# Side-chain changes in a minibinder against a hemerythrin domain protein

The starting design is a 66-residue helical minibinder, modelled with its first and third helices and a loop against the helices of its target, a hemerythrin domain-containing protein from Chitinolyticbacter.

Target: MPPTATSSRVASTAVPETARDQVFDLLRSEHRHIRQAFRDVDRFGSSSLQGVELVARTCAALEAHIRLEEELFYPVARTGWRASALVDAAEVRYRGIKQLLTELKRMPADDARFNASFSVLAGYMRLQMREEENVLFKVLIHTPLHWQALFDAMRRRQAELVDEYCLALRRGKRALGPQLISSPSRSTP

Starting design: MSRRLYENIKEYVKERYGLSEEEAEEFMALFEEKLRRRGGAGDADIHYFEVHELIEEVRRELERRR

Computed backbone of the complex, before any changes:
């Protein structure tokens, strides 16, 4: 039975692996944005005014990216042949990354550990992205998952997460600013 | 762009830059135009990082027009 093709660049008899490639390309695109954000923080310095705001936005965007993967990509990827252990490891690494994100949100930008904490977060996230692109995607290449349904769901979720990201920025602003960036009112001597 | 996203961005820029409703509508008109140019023929698949970058691009352009 011939598959329904999207017809853009697919050869007339090619296997319809386009949806799988769209899922991988969607995630690679997310990873490119994340890598660029890390380079921008390095350029501005995480303790400058611009750097502090960029760190806050980067952390919020990382939370959205992690939600996209944990809610939609990982549950589907885990059913792939020989993928469950890789997904388990990825989720454990994300648990650690999420703890650092939480700490950074509570940390004043002049805290002595702010730069180091963000640098460690970026290193862990770079490892996560490399493991996904170089190991997990390769394991999934031959797996007949419901790729089109996954891609469609991820696209819809991206739009919802942008809304939530923007709403979170608004709420931080209305609460007089402290929710997105650690409060400068830290009182510890 | 979705109606919910439009309103969230509009209210954000109103608060961040102290805009009147009319100024925010002008901001959003330019924001939507630039978003369409980035997305080409289709609906914009805007990433979280691109939202703020586009907001800053619009802000800079409106300041130049003053």
């Amino acid at each position: 039975m011939p598959p329904t093709a999207t017809s853009s660049r697919v050869a007339s008899t090619a296997v319809p692996e386009t949806a799988r490639d769209q899922v991988f390309d969607l995630l690679r695109s997310e990873h490119r944005h994340i890598r660029q954000a890390f380079r921008d923080v390095d350029r501005f310095g995480s303790s400058s005014l611009q750097g502090v705001e960029l760190v806050a936005r980067t952390c919020a965007a990382l939370e959205a990216h992690i939600r996209l993967e944990e809610e939609l990509f990982y549950p589907v990827a885990r059913t792939g042949w020989r993928a469950s252990a890789l997904v388990d490891a990825a989720e454990v690494r994300y648990r650690g990354i999420k703890q650092l994100l939480t700490e950074l949100k509570r940390m004043p930008a002049d805290d002595a550990r702010f730069n180091a904490s963000f640098s460690v977060l970026a290193g862990y996230m770079r490892l996560q992205m490399r493991e996904e692109e170089n190991v997990l995607f390769k394991v999934l290449i031959h797996t007949p998952l419901h790729w089109q349904a996954l891609f469609d769901a991820m696209r819809r979720r991206q739009a919802e997460l942008v809304d939530e990201y923007c709403l979170a920025l608004r709420r931080g602003k209305r609460a007089l600013g402290p929710q997105l960036i650690s409060s400068p009112s830290r009182s510890t001597p | 762009m979705s109606r919910r996203l439009y309103e969230n961005i509009k209210e954000y820029v109103k608060e961040r830059y102290g805009l009147s409703e009319e100024e925010a509508e002008e901001f959003m008109a330019l924001f939507e135009e630039k978003l369409r140019r980035r997305g080409g023929a289709g609906d914009a698949d805007i990433h979280y990082f691109e939202v703020h970058e586009l907001i800053e691009e619009v802000r800079r352009e409106l300041e130049r027009r003053r």

On binder helix 3, F49 sits among target H33, I34, A37, T58 and A61, while Y48 lies against target A61, A64, L161, V162 and Y165. Helix 1 runs along the target from V162 to R170. In the loop, binder D45 forms a salt bridge with target R155, and H47 hydrogen-bonds to target S29 and E30.

All structures and shifts in binding described here are computational predictions that no measurement has confirmed.

## R4Y+F49E

How does the starting design respond to R4Y+F49E?

Prediction: The variant underperforms it in silico by a wide margin, and no reliable pose emerges. Binder R4 originally touches target D163, and F49 fills a largely nonpolar patch around target I34 and A61. Burying glutamate there is probably costly, although R4Y may contribute.

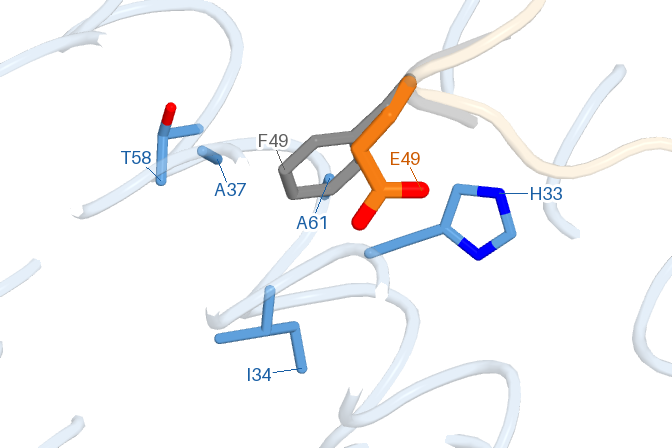
F49E, overlaid on the earlier pose near target H33, I34 and A61, with the old side chain gray, the new one orange and target residues blue. The close-ups each come from a single predicted structure, whose polar contacts are dashed; some don't hold up in repeat predictions, and the text doesn't count them.

## R4H+E15F+I46M+Y48K

What happens with R4H+E15F+I46M+Y48K?

Prediction: It badly underperforms the starting design in silico and cannot be placed confidently. Of the four binder residues replaced, Y48 has the broadest contact, including target L161, V162 and Y165. Lysine plausibly suits that hydrophobic surface poorly, but the changes cannot be separated.

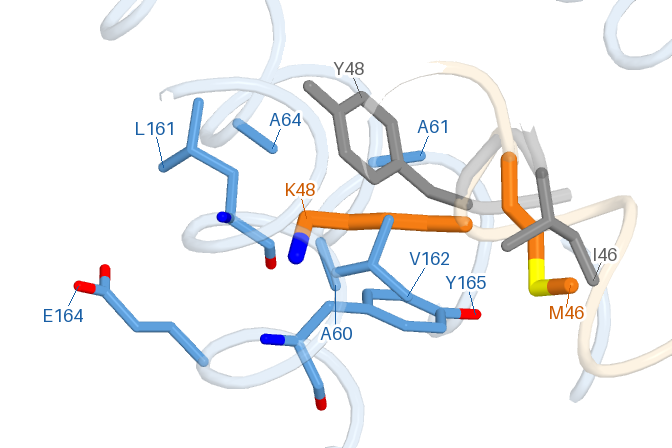
Y48K and I46M, overlaid on the earlier pose near target A61, V162 and Y165.

## Y12I+D45Q

Where does Y12I+D45Q stand against the starting design?

Prediction: This pair outperforms it in silico and becomes the best design so far. Binder Y12 lies against target L169 and R170, whereas I12 meets C166 and R170, where a compact hydrophobic group may fit more closely. Q45 gives up the salt bridge to target R155 and touches A159, so that charge pair appears dispensable.

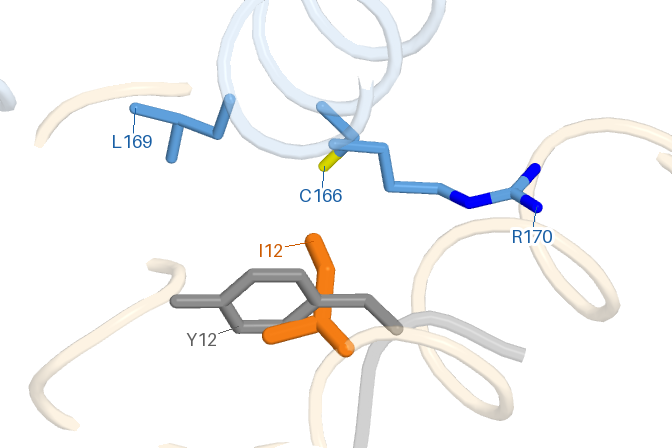
Y12I beside target C166, L169 and R170.

## E11Q+I46K

What does E11Q+I46K do to the new design?

Prediction: In silico, it falls far short, underperforming the best design so far with no dependable pose. Binder E11 rests on target R170, and loop residue I46 only grazes target V162. Removing a negative charge near arginine could hurt, as could placing lysine beside valine.

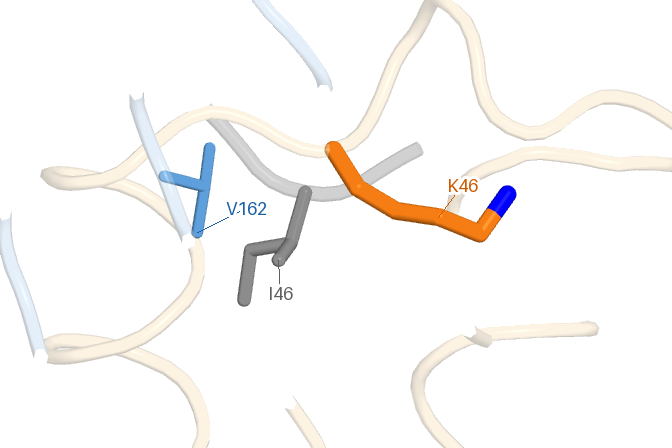
I46K, overlaid on the earlier pose near target V162.

## I46T+F49R

How does I46T+F49R fare?

Prediction: The variant heavily underperforms the best design so far in silico, and its placement is uncertain. Binder F49 had covered target E30, H33, I34 and A61. Arginine, like glutamate earlier, brings charge to a site that seems to prefer hydrocarbon, though threonine in the loop may share the blame.

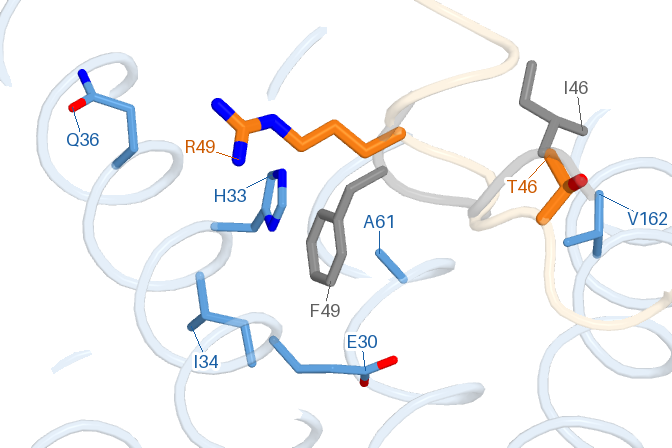
F49R and I46T, overlaid on the earlier pose near target H33, I34, A61 and V162.

## E11D+R16H+I46F+H52M

What follows from E11D+R16H+I46F+H52M?

Prediction: It underperforms the best design so far by a long way in silico, without a trustworthy pose. The changes disturb binder R16's salt bridge to target E53, E11's contact with target R170 and H52's with target R57, besides enlarging residue 46. No single cause can be identified.

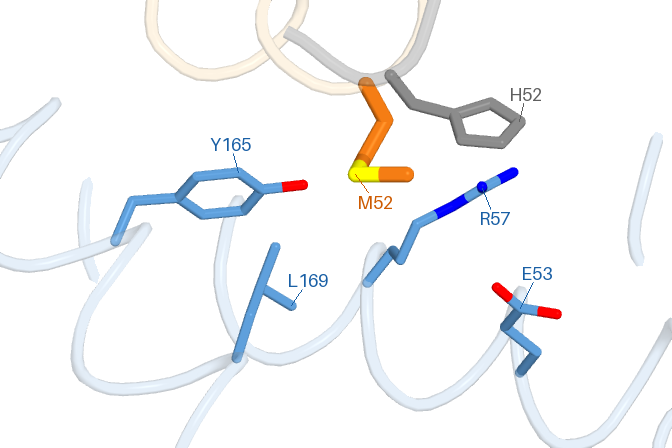
H52M with target E53, R57, Y165 and L169.

## H47N+F49L

How does H47N+F49L compare?

Prediction: It greatly outperforms the best design so far in silico and takes its place. Binder L49 keeps phenylalanine's contacts with target H33, I34 and A61, trading E30 for R57. N47 still touches target E30, but hydrogen bonds to it from binder positions 47 and 48 disappear. Elsewhere, binder N8 reaches target L167, I12 reaches L169 and Q45 moves to R155. The smaller side chains may let the binder seat better, though neither can be credited alone.

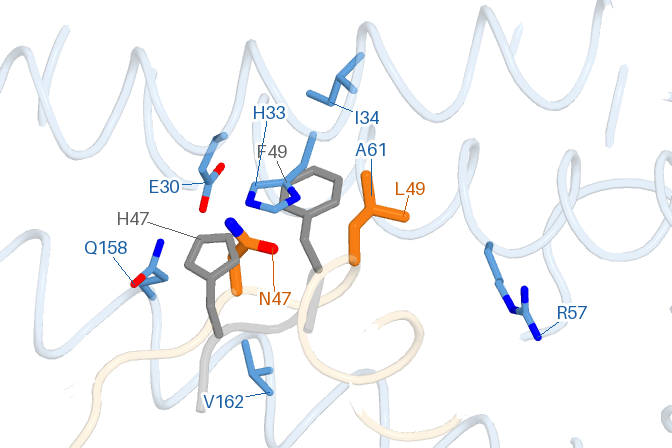
F49L and H47N among target E30, H33, I34, R57 and A61.

## Q45D+N47H

What if Q45D+N47H restores two original loop residues?

Prediction: The result strongly underperforms the best design so far in silico. Binder Q45 had hydrogen-bonded to target Q158 and the backbone of R155; D45 offers only a salt bridge to R155. H47 adds contact with target H33, while binder L49 loses target I34 and binder E53 loses its hydrogen bond to H33. Since L49 is still present, at least one of the loop amides appears to matter.

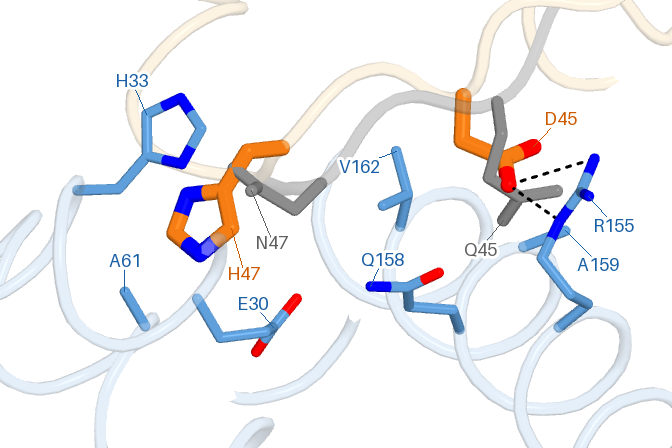
N47H and Q45D near target E30, H33, R155 and Q158.

## I12Y+I46T

What is the effect of I12Y+I46T?

Prediction: This variant also sharply underperforms the best design so far in silico. Binder Y12 retains target L169 and R170 but misses C166, which isoleucine touches. T46, like isoleucine, hardly meets the target, yet neighbouring Q45 loses its hydrogen bond to target Q158. Salt bridges gained from binder R4 to target D163 and binder R16 to target E53 evidently do not compensate.

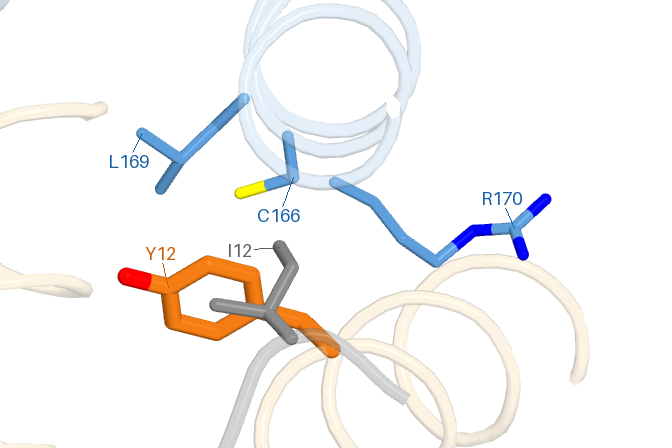
I12Y beside target C166, L169 and R170.

## L5A+Q45R

How does the interface take L5A+Q45R?

Prediction: The pair underperforms the best design so far severely in silico, and the pose shifts. Binder L5 lies on target V162, D163 and C166, whereas alanine only brushes the last two. R45 touches target R155 without glutamine's hydrogen bonds, and binder I12 loses target C166. Reduced packing and neighbouring positive charges are both plausible causes.

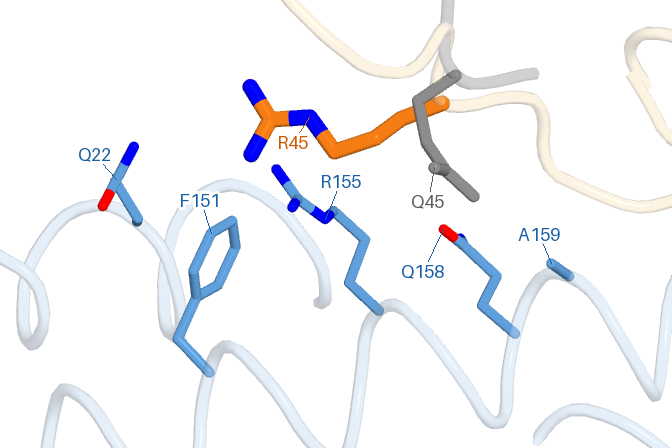
Q45R near target F151, R155 and Q158.

## I9V+R16K+H52F+E56D

What comes of I9V+R16K+H52F+E56D?

Prediction: Together they outperform the best design so far in silico, and all four are carried forward. Binder F52 loses histidine's hydrogen bond to target R57 but still lies against it and also reaches L169. That added hydrophobic contact may explain the gain, although it is not isolated. Binder positions 9 and 56 make no lasting target contact before or after, and K16, like arginine, sits near the positive target R57. Binder N8 gains a hydrogen bond to the backbone of target D163, while L5 loosens from V162 and C166.

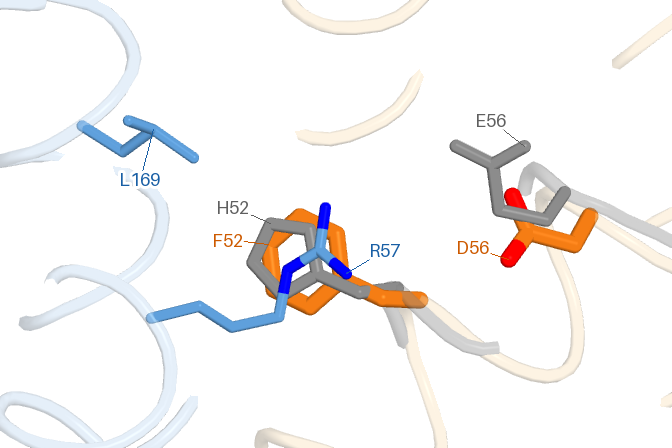
H52F and E56D with target R57 and L169.

## E11L+I46V

Does E11L+I46V alter the picture?

Prediction: In silico, the variant underperforms the updated best design so far by a large margin. Binder L11 still touches target R170, and V46 remains at the fringe of target Q158 and V162. Binder N8 loses its hydrogen bond to the target backbone, and the charge beside R170 is gone, but the contacts do not fully explain so large a drop.

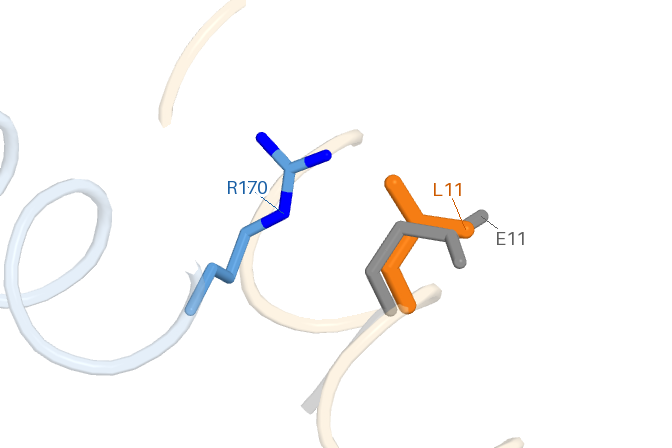
E11L beside target R170.

## E15D+N47D

Where does E15D+N47D land?

Prediction: It roughly matches the best design so far in silico and is not kept. Binder residue 15 stays peripheral, skimming target K173 instead of R170. D47 gains a hydrogen bond to target H33 but brings negative charge close to target E30, and binder E53 loses its own bond to H33. These effects may cancel.

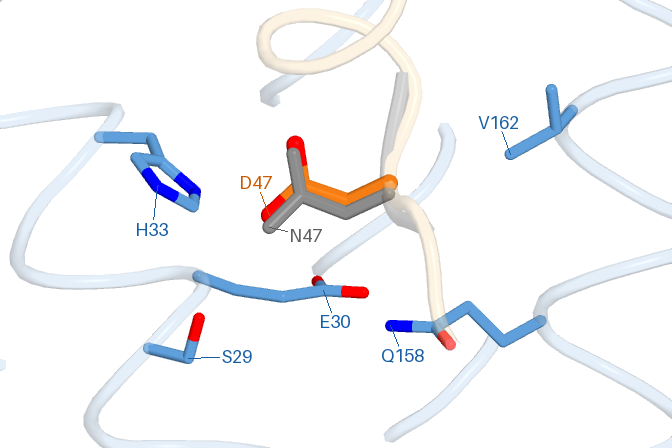
N47D near target S29, E30 and H33.

## R4K+L5Q+E50V+F52H

What results from R4K+L5Q+E50V+F52H?

Prediction: It drastically underperforms the best design so far in silico, leaving the pose unresolved. Binder R4 and L5 are only marginal contacts by now, whereas E50 rests on target H33 and F52 on target R57 and L169. The helix 3 changes are therefore the likelier, though unproven, causes.

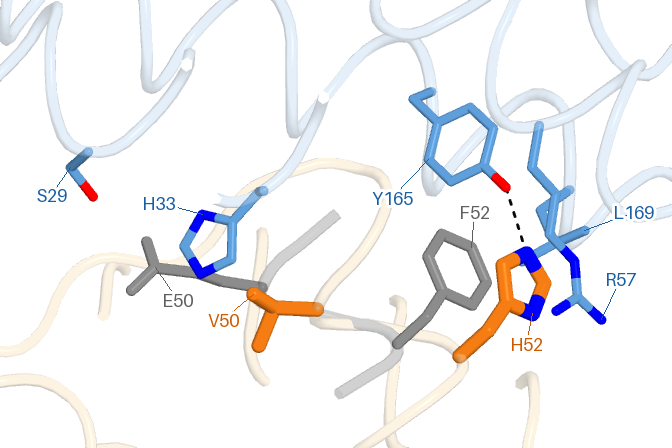
F52H and E50V near target H33, R57 and L169.

## N8M+I12Y+Q45D+N47H

How does N8M+I12Y+Q45D+N47H perform?

Prediction: The variant underperforms the best design so far in silico, again by a wide gap and with no reliable pose. Methionine cannot reproduce binder N8's hydrogen bonds to target R170 and the D163 backbone. The other changes restore starting residues that have already featured in poorer variants, so N8M's share is unclear.

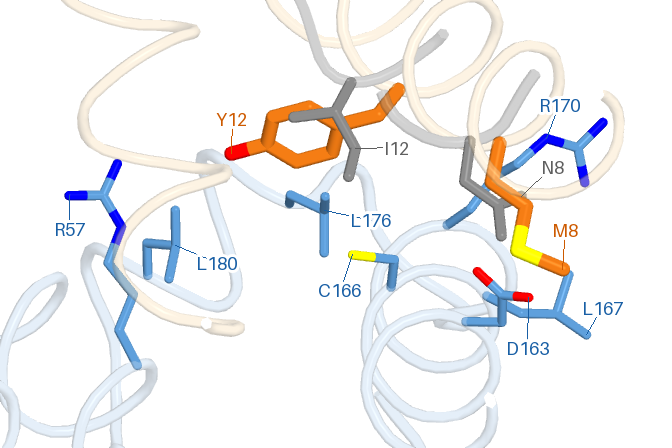
N8M and I12Y near target D163, C166, L167 and R170.

## I12Y+L49Y

What about two tyrosines, in I12Y+L49Y?

Prediction: They greatly underperform the best design so far in silico. Binder Y49 keeps target H33, reaches A37 and hydrogen-bonds to D40, but abandons I34, R57 and A61. Binder residue 12 leaves target C166 and R170 and only skims target E53 and R57. A new hydrogen bond seems a poor exchange for packing at both sites.

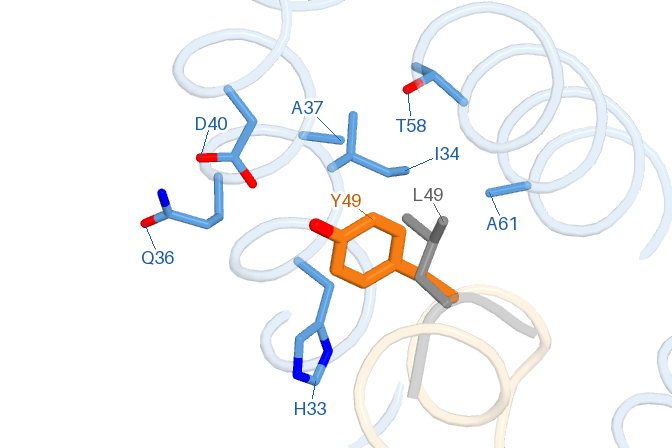
L49Y among target H33, I34, A37, D40 and A61.

## E7M+I12K+D43A+F52L

What is the outcome of E7M+I12K+D43A+F52L?

Prediction: It substantially underperforms the best design so far in silico and has no dependable placement. Binder E7 and D43 had sat at the edge of target R170 and R155, respectively. Lysine at 12 would put positive charge beside target R170, and leucine at 52 removes the ring lying on target R57 and L169. Any of the four could contribute.

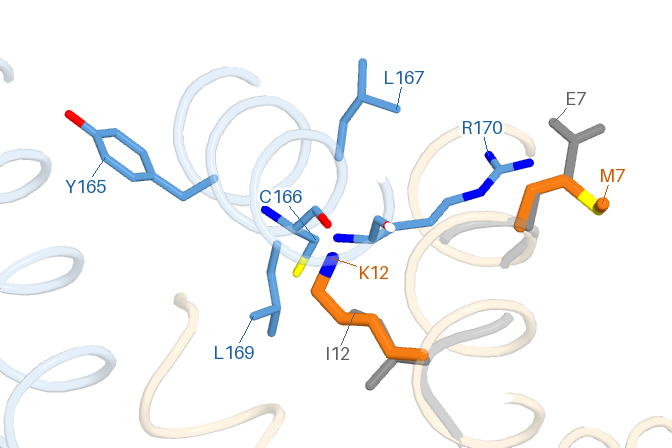
I12K and E7M, overlaid on the earlier pose near target C166, L169 and R170.

## The final design and what the target favors

The best design overall carries I9V+Y12I+R16K+D45Q+H47N+F49L+H52F+E56D. It far outperforms the starting design in silico, with a confidently predicted interface.

Final design: MSRRLYENVKEIVKEKYGLSEEEAEEFMALFEEKLRRRGGAGDAQINYLEVFELIDEVRRELERRR

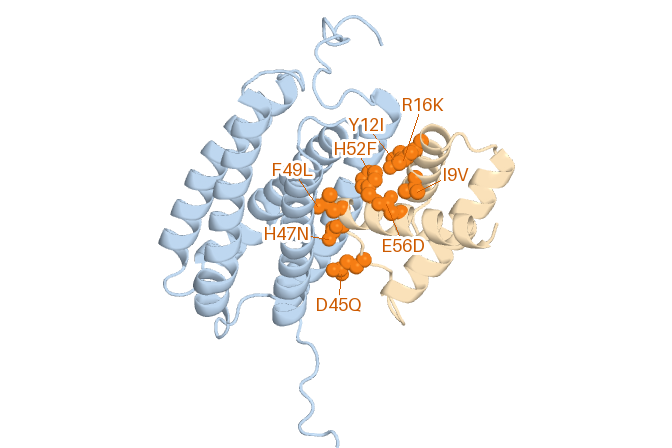
The final complex, with the target pale blue, the binder pale orange and side chains that differ from the start as orange spheres.

The predictions favor a hydrophobic centre on binder helix 3: leucine at 49 against target H33, I34, R57 and A61, tyrosine at 48 against A60, A61, Y165 and C166, and phenylalanine at 52 against R57 and L169. On helix 1, they favor isoleucine at 12 against target C166 and R170, with binder N8 supplying hydrogen bonds and E11 beside R170. In the loop, they favor glutamine at 45 near target R155 and a small polar residue at 47, either asparagine or aspartate.

Because changes always come in combination, each preference is an inference. The predictions argue against charge at binder positions 12, 45, 48 and 49, tyrosine at 12 or 49, and trading packing for extra salt bridges. They also favor leaving binder I46 alone: despite its slight contact with the target, every variant that replaces it underperforms in silico.